Side-chain changes in a nanobody against Darcynin 1

The surface of Darcynin 1 (Terrabacteria group) covered by this binder comprised a helix, a neighboring strand and nearby loop residues, with a mix of hydrophobic and charged side chains. The binder was a 114-residue nanobody, numbered sequentially rather than by an antibody scheme. All structures and shifts in binding were computed, and none was checked by experiment.

Target: MSSPPPPPPVEPAPALTVLLLYTVTPAWLSLSREERRQVEQATLRPLLSRWAPGVRARLYDAEAFTARCSDFAVLEASDLLQFSFFYEALRDTALFTVPYLVVNDLIVGLENGFRHYERQDGLE

Starting nanobody, the initial lead: QVQLVETGGGLVQPGGSLRLSCTASGFISNNQLLTWYRQAPGKQRELVAVILAGFNLSNYTDSVRGRFTISRDNTKNMVYLQMNSLKPEDTAVYYCNVLGSNSWGQGTQVTVSS

Round 1 combined Leu33Pro in CDR1 with Phe55Trp in CDR2. Leu33 had touched target Leu80, Phe83 and Val108, and Phe55 had touched target Leu110 and Gly113. Versus the current lead, the variant was predicted to bind about equally well, and it was not kept. Pro33 met target Leu106 instead, Trp55 retained Leu110, and binder Asn31 gained a hydrogen bond to the target backbone, so gains may have offset losses.

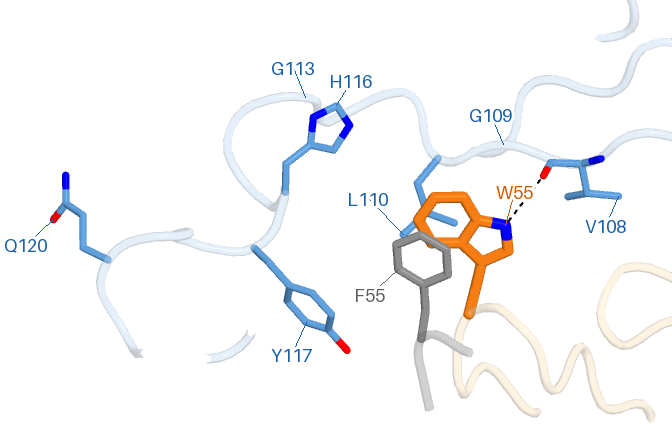
Phe55Trp near target Leu110 and Gly113, with the old side chain gray, the new one orange and target residues blue. Here and below, any dashes link polar atoms that lie close in one sampled model; the text counts only contacts that most of the models share.

Round 2 paired Leu33Pro with Leu99Tyr in CDR3, where Leu99 had rested on target Phe83, Ser84, Tyr87 and Glu88. The prediction left the current lead as by far the better binder. The variant could not be placed reliably. Since proline had been tolerated in round 1, the bulky tyrosine was the likelier cause, though it was not tested alone.

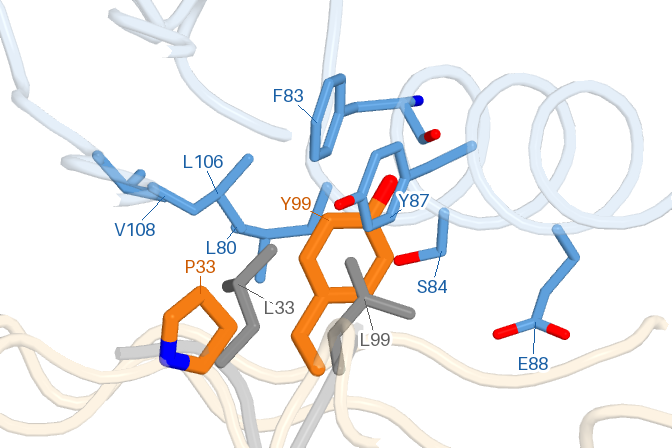
Leu99Tyr and Leu33Pro laid onto the earlier pose, near target Phe83, Tyr87 and Val108.

Round 3 tried Leu52Asn in CDR2, replacing a contact with target Leu80, Val108 and Leu110. Afterward, the binder was predicted to hold on far more loosely than the current lead. No dependable binding arrangement emerged. Losing hydrophobic contact may have been costly in this particular background.

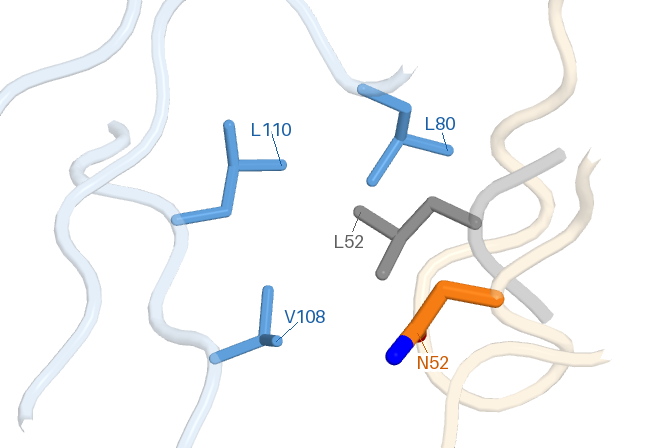
Leu52Asn beside target Leu80, Val108 and Leu110.

Round 4 made Leu33Ile, at the position facing target Leu80, Phe83 and Val108. When it was introduced, the modelled complex was tighter, and the variant became the current lead. Ile33 kept all three partners, while binder Asn31 gained hydrogen bonds to the backbone of target Leu106 and Val108. Isoleucine branches closer to the main chain, which may have settled CDR1 against the strand.

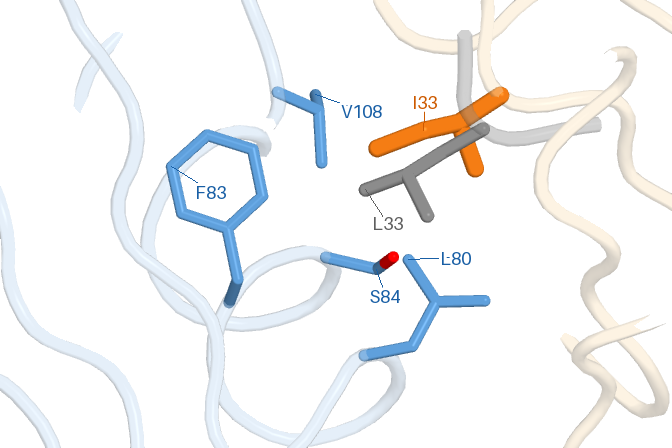
Leu33Ile among target Leu80, Phe83, Ser84 and Val108.

Round 5 tested Asn30Ser, at a CDR1 position with no lasting target contact. Placed in the current lead, it seemed inconsequential for predicted binding and was dropped. Serine found no steady partner either, which probably explained the indifference.

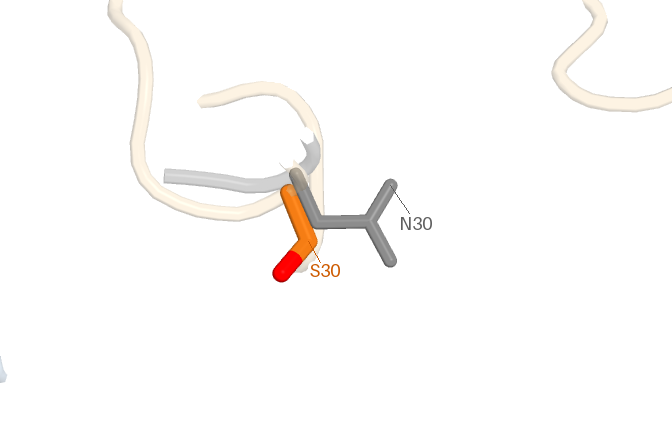
Asn30Ser, with no target residue near enough to draw.

Round 6 combined Ile33Leu with Ala53Ser in CDR2. Ile33 had touched target Leu80, Phe83 and Val108, whereas Ala53 had no steady partner. With both, the binder appeared in the model to bind less tightly than the current lead. Leu33 lacked the Leu80 contact, Ser53 stayed unengaged, and binder Asn31 lost its bond to target Leu106. Given round 4, the reversion was the likely cause.

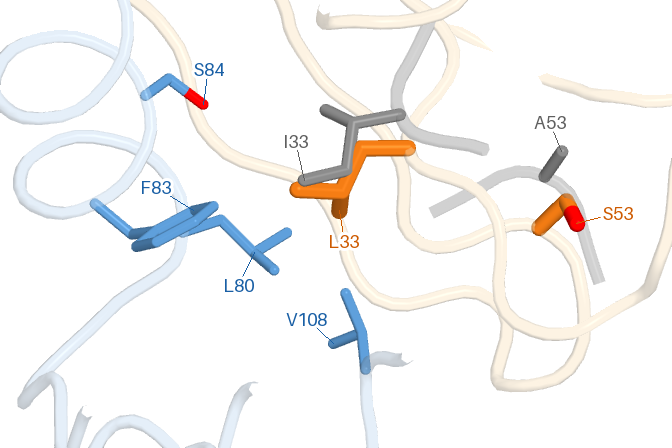
Ile33Leu and Ala53Ser, with target Leu80, Phe83 and Val108.

Round 7 made Leu99Val, shortening a side chain that spanned target Phe83, Ser84, Tyr87 and Glu88. Versus the current lead, this was computed to be the weaker binder. Valine reached only Tyr87, suggesting that it was too short to cover this face of the helix.

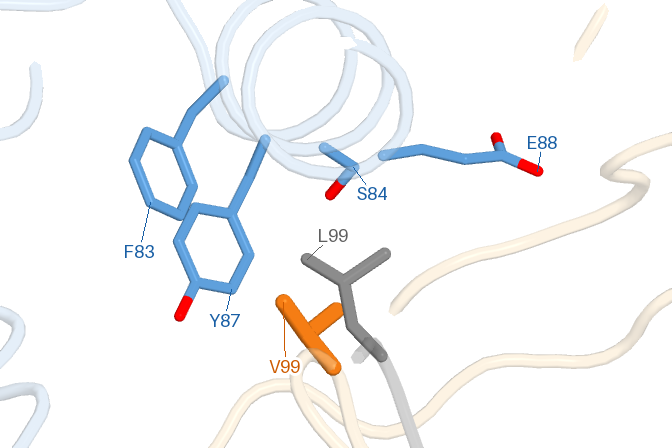
Leu99Val facing target Phe83, Ser84, Tyr87 and Glu88.

Round 8 tried Leu57Trp in CDR2, where leucine had touched target Pro14 and Leu110. The current lead was expected to remain the better binder. Tryptophan reached target Leu16, Leu80 and Leu110, and other contacts formed nearby, but binder Asn31 lost its packing against target Ile107 and its bonds to the Leu106 and Val108 backbone. The large ring may have shifted CDR1 off the strand.

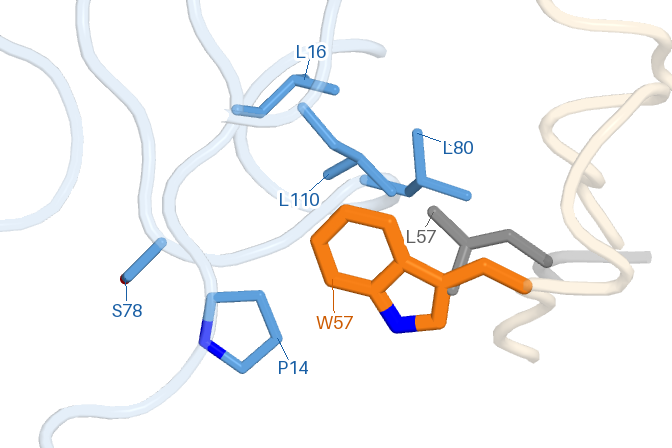
Leu57Trp near target Pro14, Leu16, Leu80 and Leu110.

Round 9 joined Val50Leu in CDR2 to Asn102Tyr in CDR3. Val50 had lain against target Leu80 and Leu81, and Asn102 had grazed target Arg91. After these changes, the predicted hold was far looser than the current lead's. Leu50 kept only Leu80, while Tyr102 leaned on Arg91. These modest differences did not explain so large a loss.

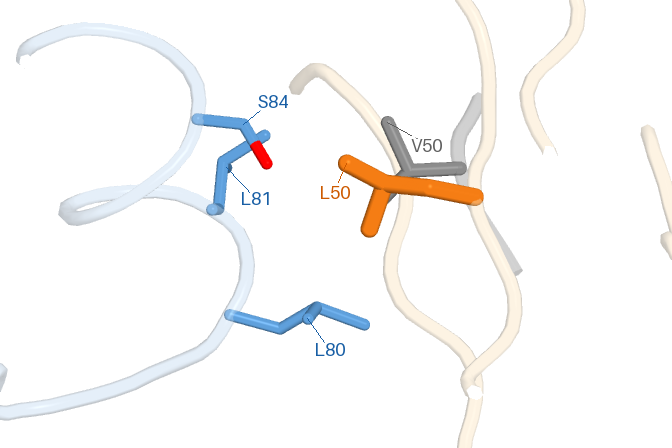
Val50Leu beside target Leu80, Leu81 and Ser84.

Round 10 combined Asn31Asp with Leu52Phe. Asn31 had bonded to the backbone of target Leu106 and Val108, and Leu52 had touched Val108. Once they were introduced, the computed complex was weaker, and neither was kept. Phe52 reached target Leu80 and Val108, but Asp31 only brushed the strand. Aspartate lacks asparagine's hydrogen-bond-donating amide, a plausible cause, although the two changes were not separated.

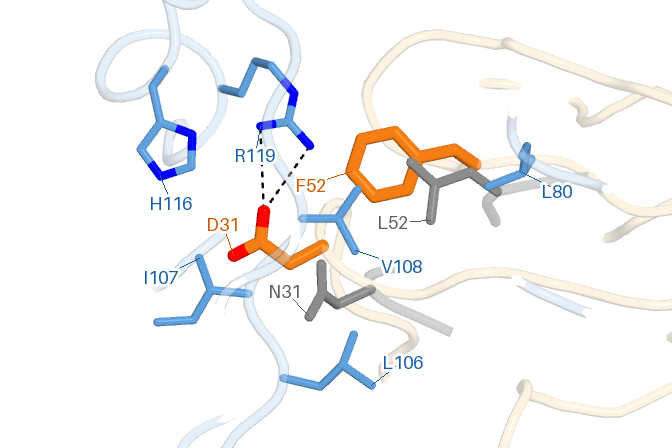
Asn31Asp and Leu52Phe, with target Leu80, Leu106, Ile107 and Val108.

Round 11 paired Leu52Asn with Gly100Met in CDR3. Leu52 had touched target Val108, and the Gly100 backbone had bonded to target Arg91. The pair seemed favorable to predicted binding, and both entered the current lead. Asn52 met target Leu80, and Met100 lay across target Asp105 and Leu106. Binder Ile33 gained target Leu106, and binder Phe55 gained target Val108 and Gly109, though a few contacts elsewhere lapsed. Broader coverage of the strand may have accommodated the asparagine that fared badly in round 3, when both Ile33 and Met100 were absent.

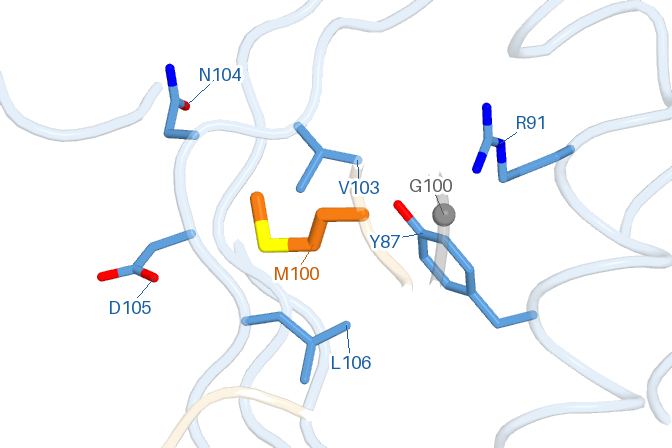
Gly100Met near target Arg91, Asp105 and Leu106.

Round 12 combined Gly54Ala in CDR2 with Ser101His in CDR3. Gly54 had no steady partner, and the Ser101 backbone had bonded to target Arg91. With these changes, the modelled binder appeared to bind more tightly, and it became the current lead. Ala54 made no lasting contact and His101 only skimmed Arg91, so the contacts left the gain unexplained.

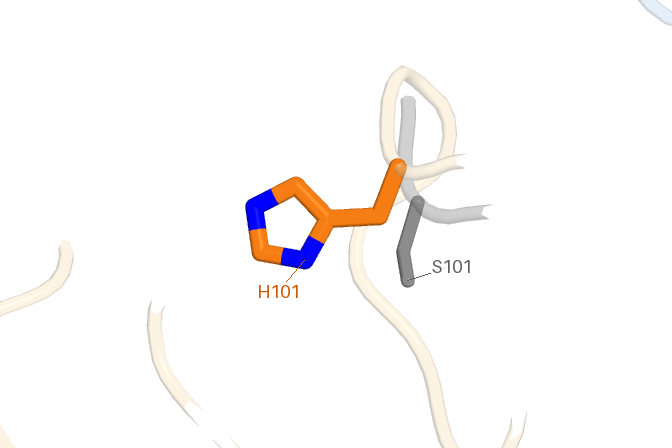
Ser101His, with no target residue close enough to show.

Round 13 tested Leu99Ile. Leu99 had touched target Phe83, Ser84 and Tyr87, with its backbone bonded to target Arg91. Versus the current lead, the variant was predicted to be about as good a binder, and leucine stayed. Isoleucine lost Phe83 but kept the rest, so an aliphatic side chain of equal size apparently sufficed.

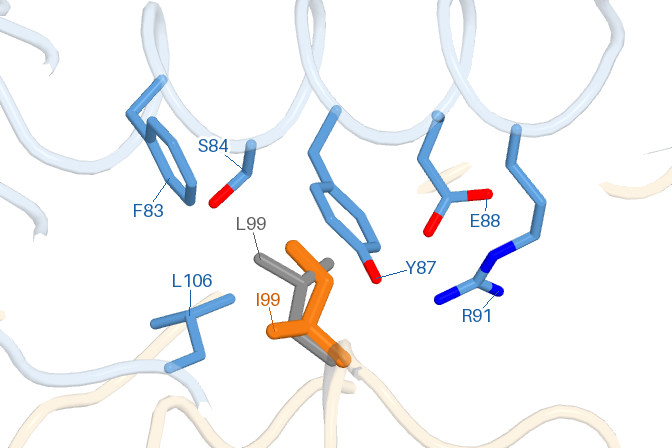
Leu99Ile facing target Phe83, Ser84, Tyr87 and Arg91.

Round 14 made Phe55Asp and Asn59Thr, both in CDR2. Phe55 had covered target Val108, Gly109 and Leu110, and Asn59 had touched target Leu81. The current lead was expected to be much the better binder, and the variant's placement was uncertain. Putting a charge against a hydrophobic patch was a plausible cause, but threonine may have contributed.

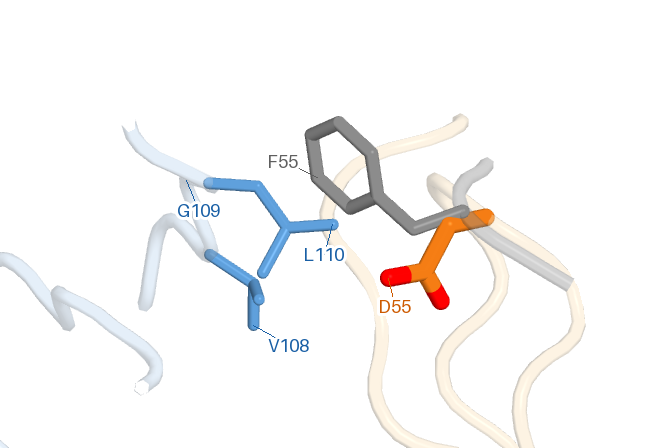
Phe55Asp laid onto the earlier pose, beside target Val108, Gly109 and Leu110.

Round 15 tried Leu99Phe, at the contact with target Phe83, Ser84, Tyr87 and Arg91. After this change, the binder was predicted to hold on more loosely than the current lead. The ring kept the first three partners, but the backbone bond to Arg91 disappeared. Binder Val50 lost target Leu81 and binder Asn52 lost target Leu80, suggesting that the extra bulk nudged the nanobody along the helix.

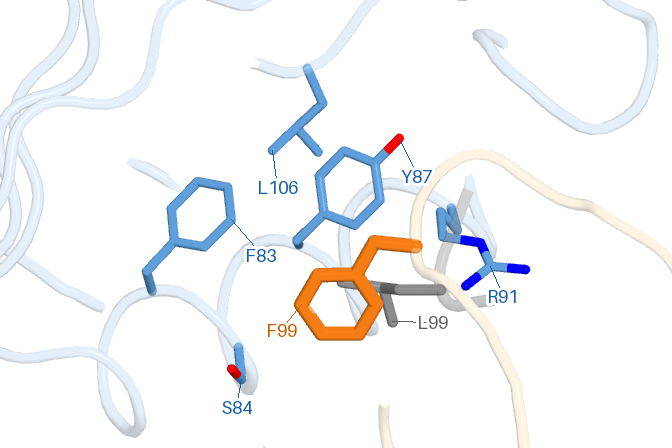
Leu99Phe near target Phe83, Ser84, Tyr87 and Arg91.

Round 16 combined Asn59His with Leu99Gly. Asn59 had touched target Leu81, and the Leu99 side chain had covered target Phe83, Ser84 and Tyr87. When both were introduced, the predicted complex was far weaker, and neither was kept. No trustworthy placement was found. Removing the side chain at binder position 99 fitted the loss seen with valine, though histidine's share was unknown.

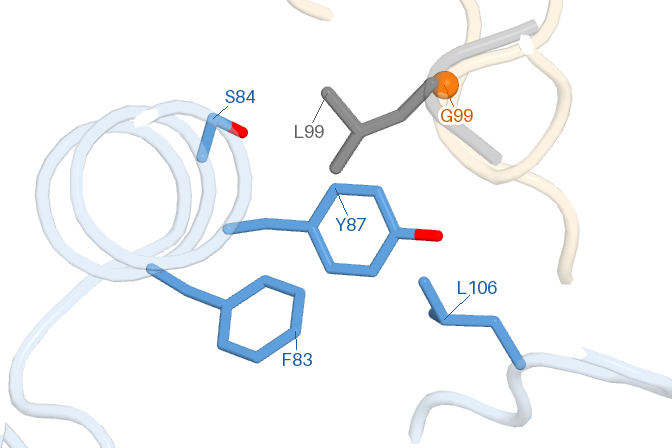
Leu99Gly laid onto the earlier pose, facing target Phe83, Ser84 and Tyr87.

The best design came from round 12 and carried Leu33Ile, Leu52Asn, Gly54Ala, Gly100Met and Ser101His. It was predicted to bind far better than the start, with a confidently modelled interface.

Final nanobody: QVQLVETGGGLVQPGGSLRLSCTASGFISNNQILTWYRQAPGKQRELVAVINAAFNLSNYTDSVRGRFTISRDNTKNMVYLQMNSLKPEDTAVYYCNVLMHNSWGQGTQVTVSS

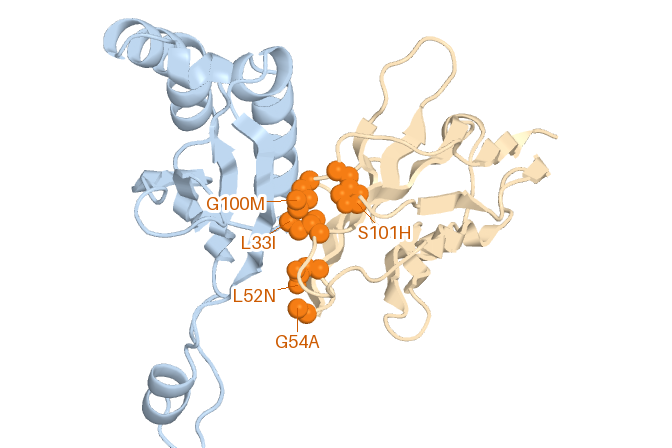
The whole final complex, with the target pale blue, the binder pale orange and side chains that differ from the start as orange spheres.

Overall, the predictions favored a binder that gripped helix and strand together. Isoleucine at binder position 33 bridged target Leu80 and Phe83 to Leu106 and Val108. Binder position 99 suited leucine or isoleucine against the helix. Along the strand and its adjoining loop, the favored design used the amides of binder Asn31 and Gln32 for hydrogen bonds, and hydrophobic binder Phe55 and Met100 for packing. Binder Asn52 was favored only alongside Ile33 and Met100, and Ala54 and His101 were supported only as a pair. Binder Val50 and Asn59 covered target Leu81. In the framework, which was never varied, Tyr37 bonded to target Glu88, while Leu47 and Thr61 met target Phe85.

The predictions argued against smaller or aromatic side chains at binder position 99 and tryptophan at 57. Less certainly, because they came in paired changes, they also disfavored aspartate at 31 or 55, and leucine at 50 together with tyrosine at 102.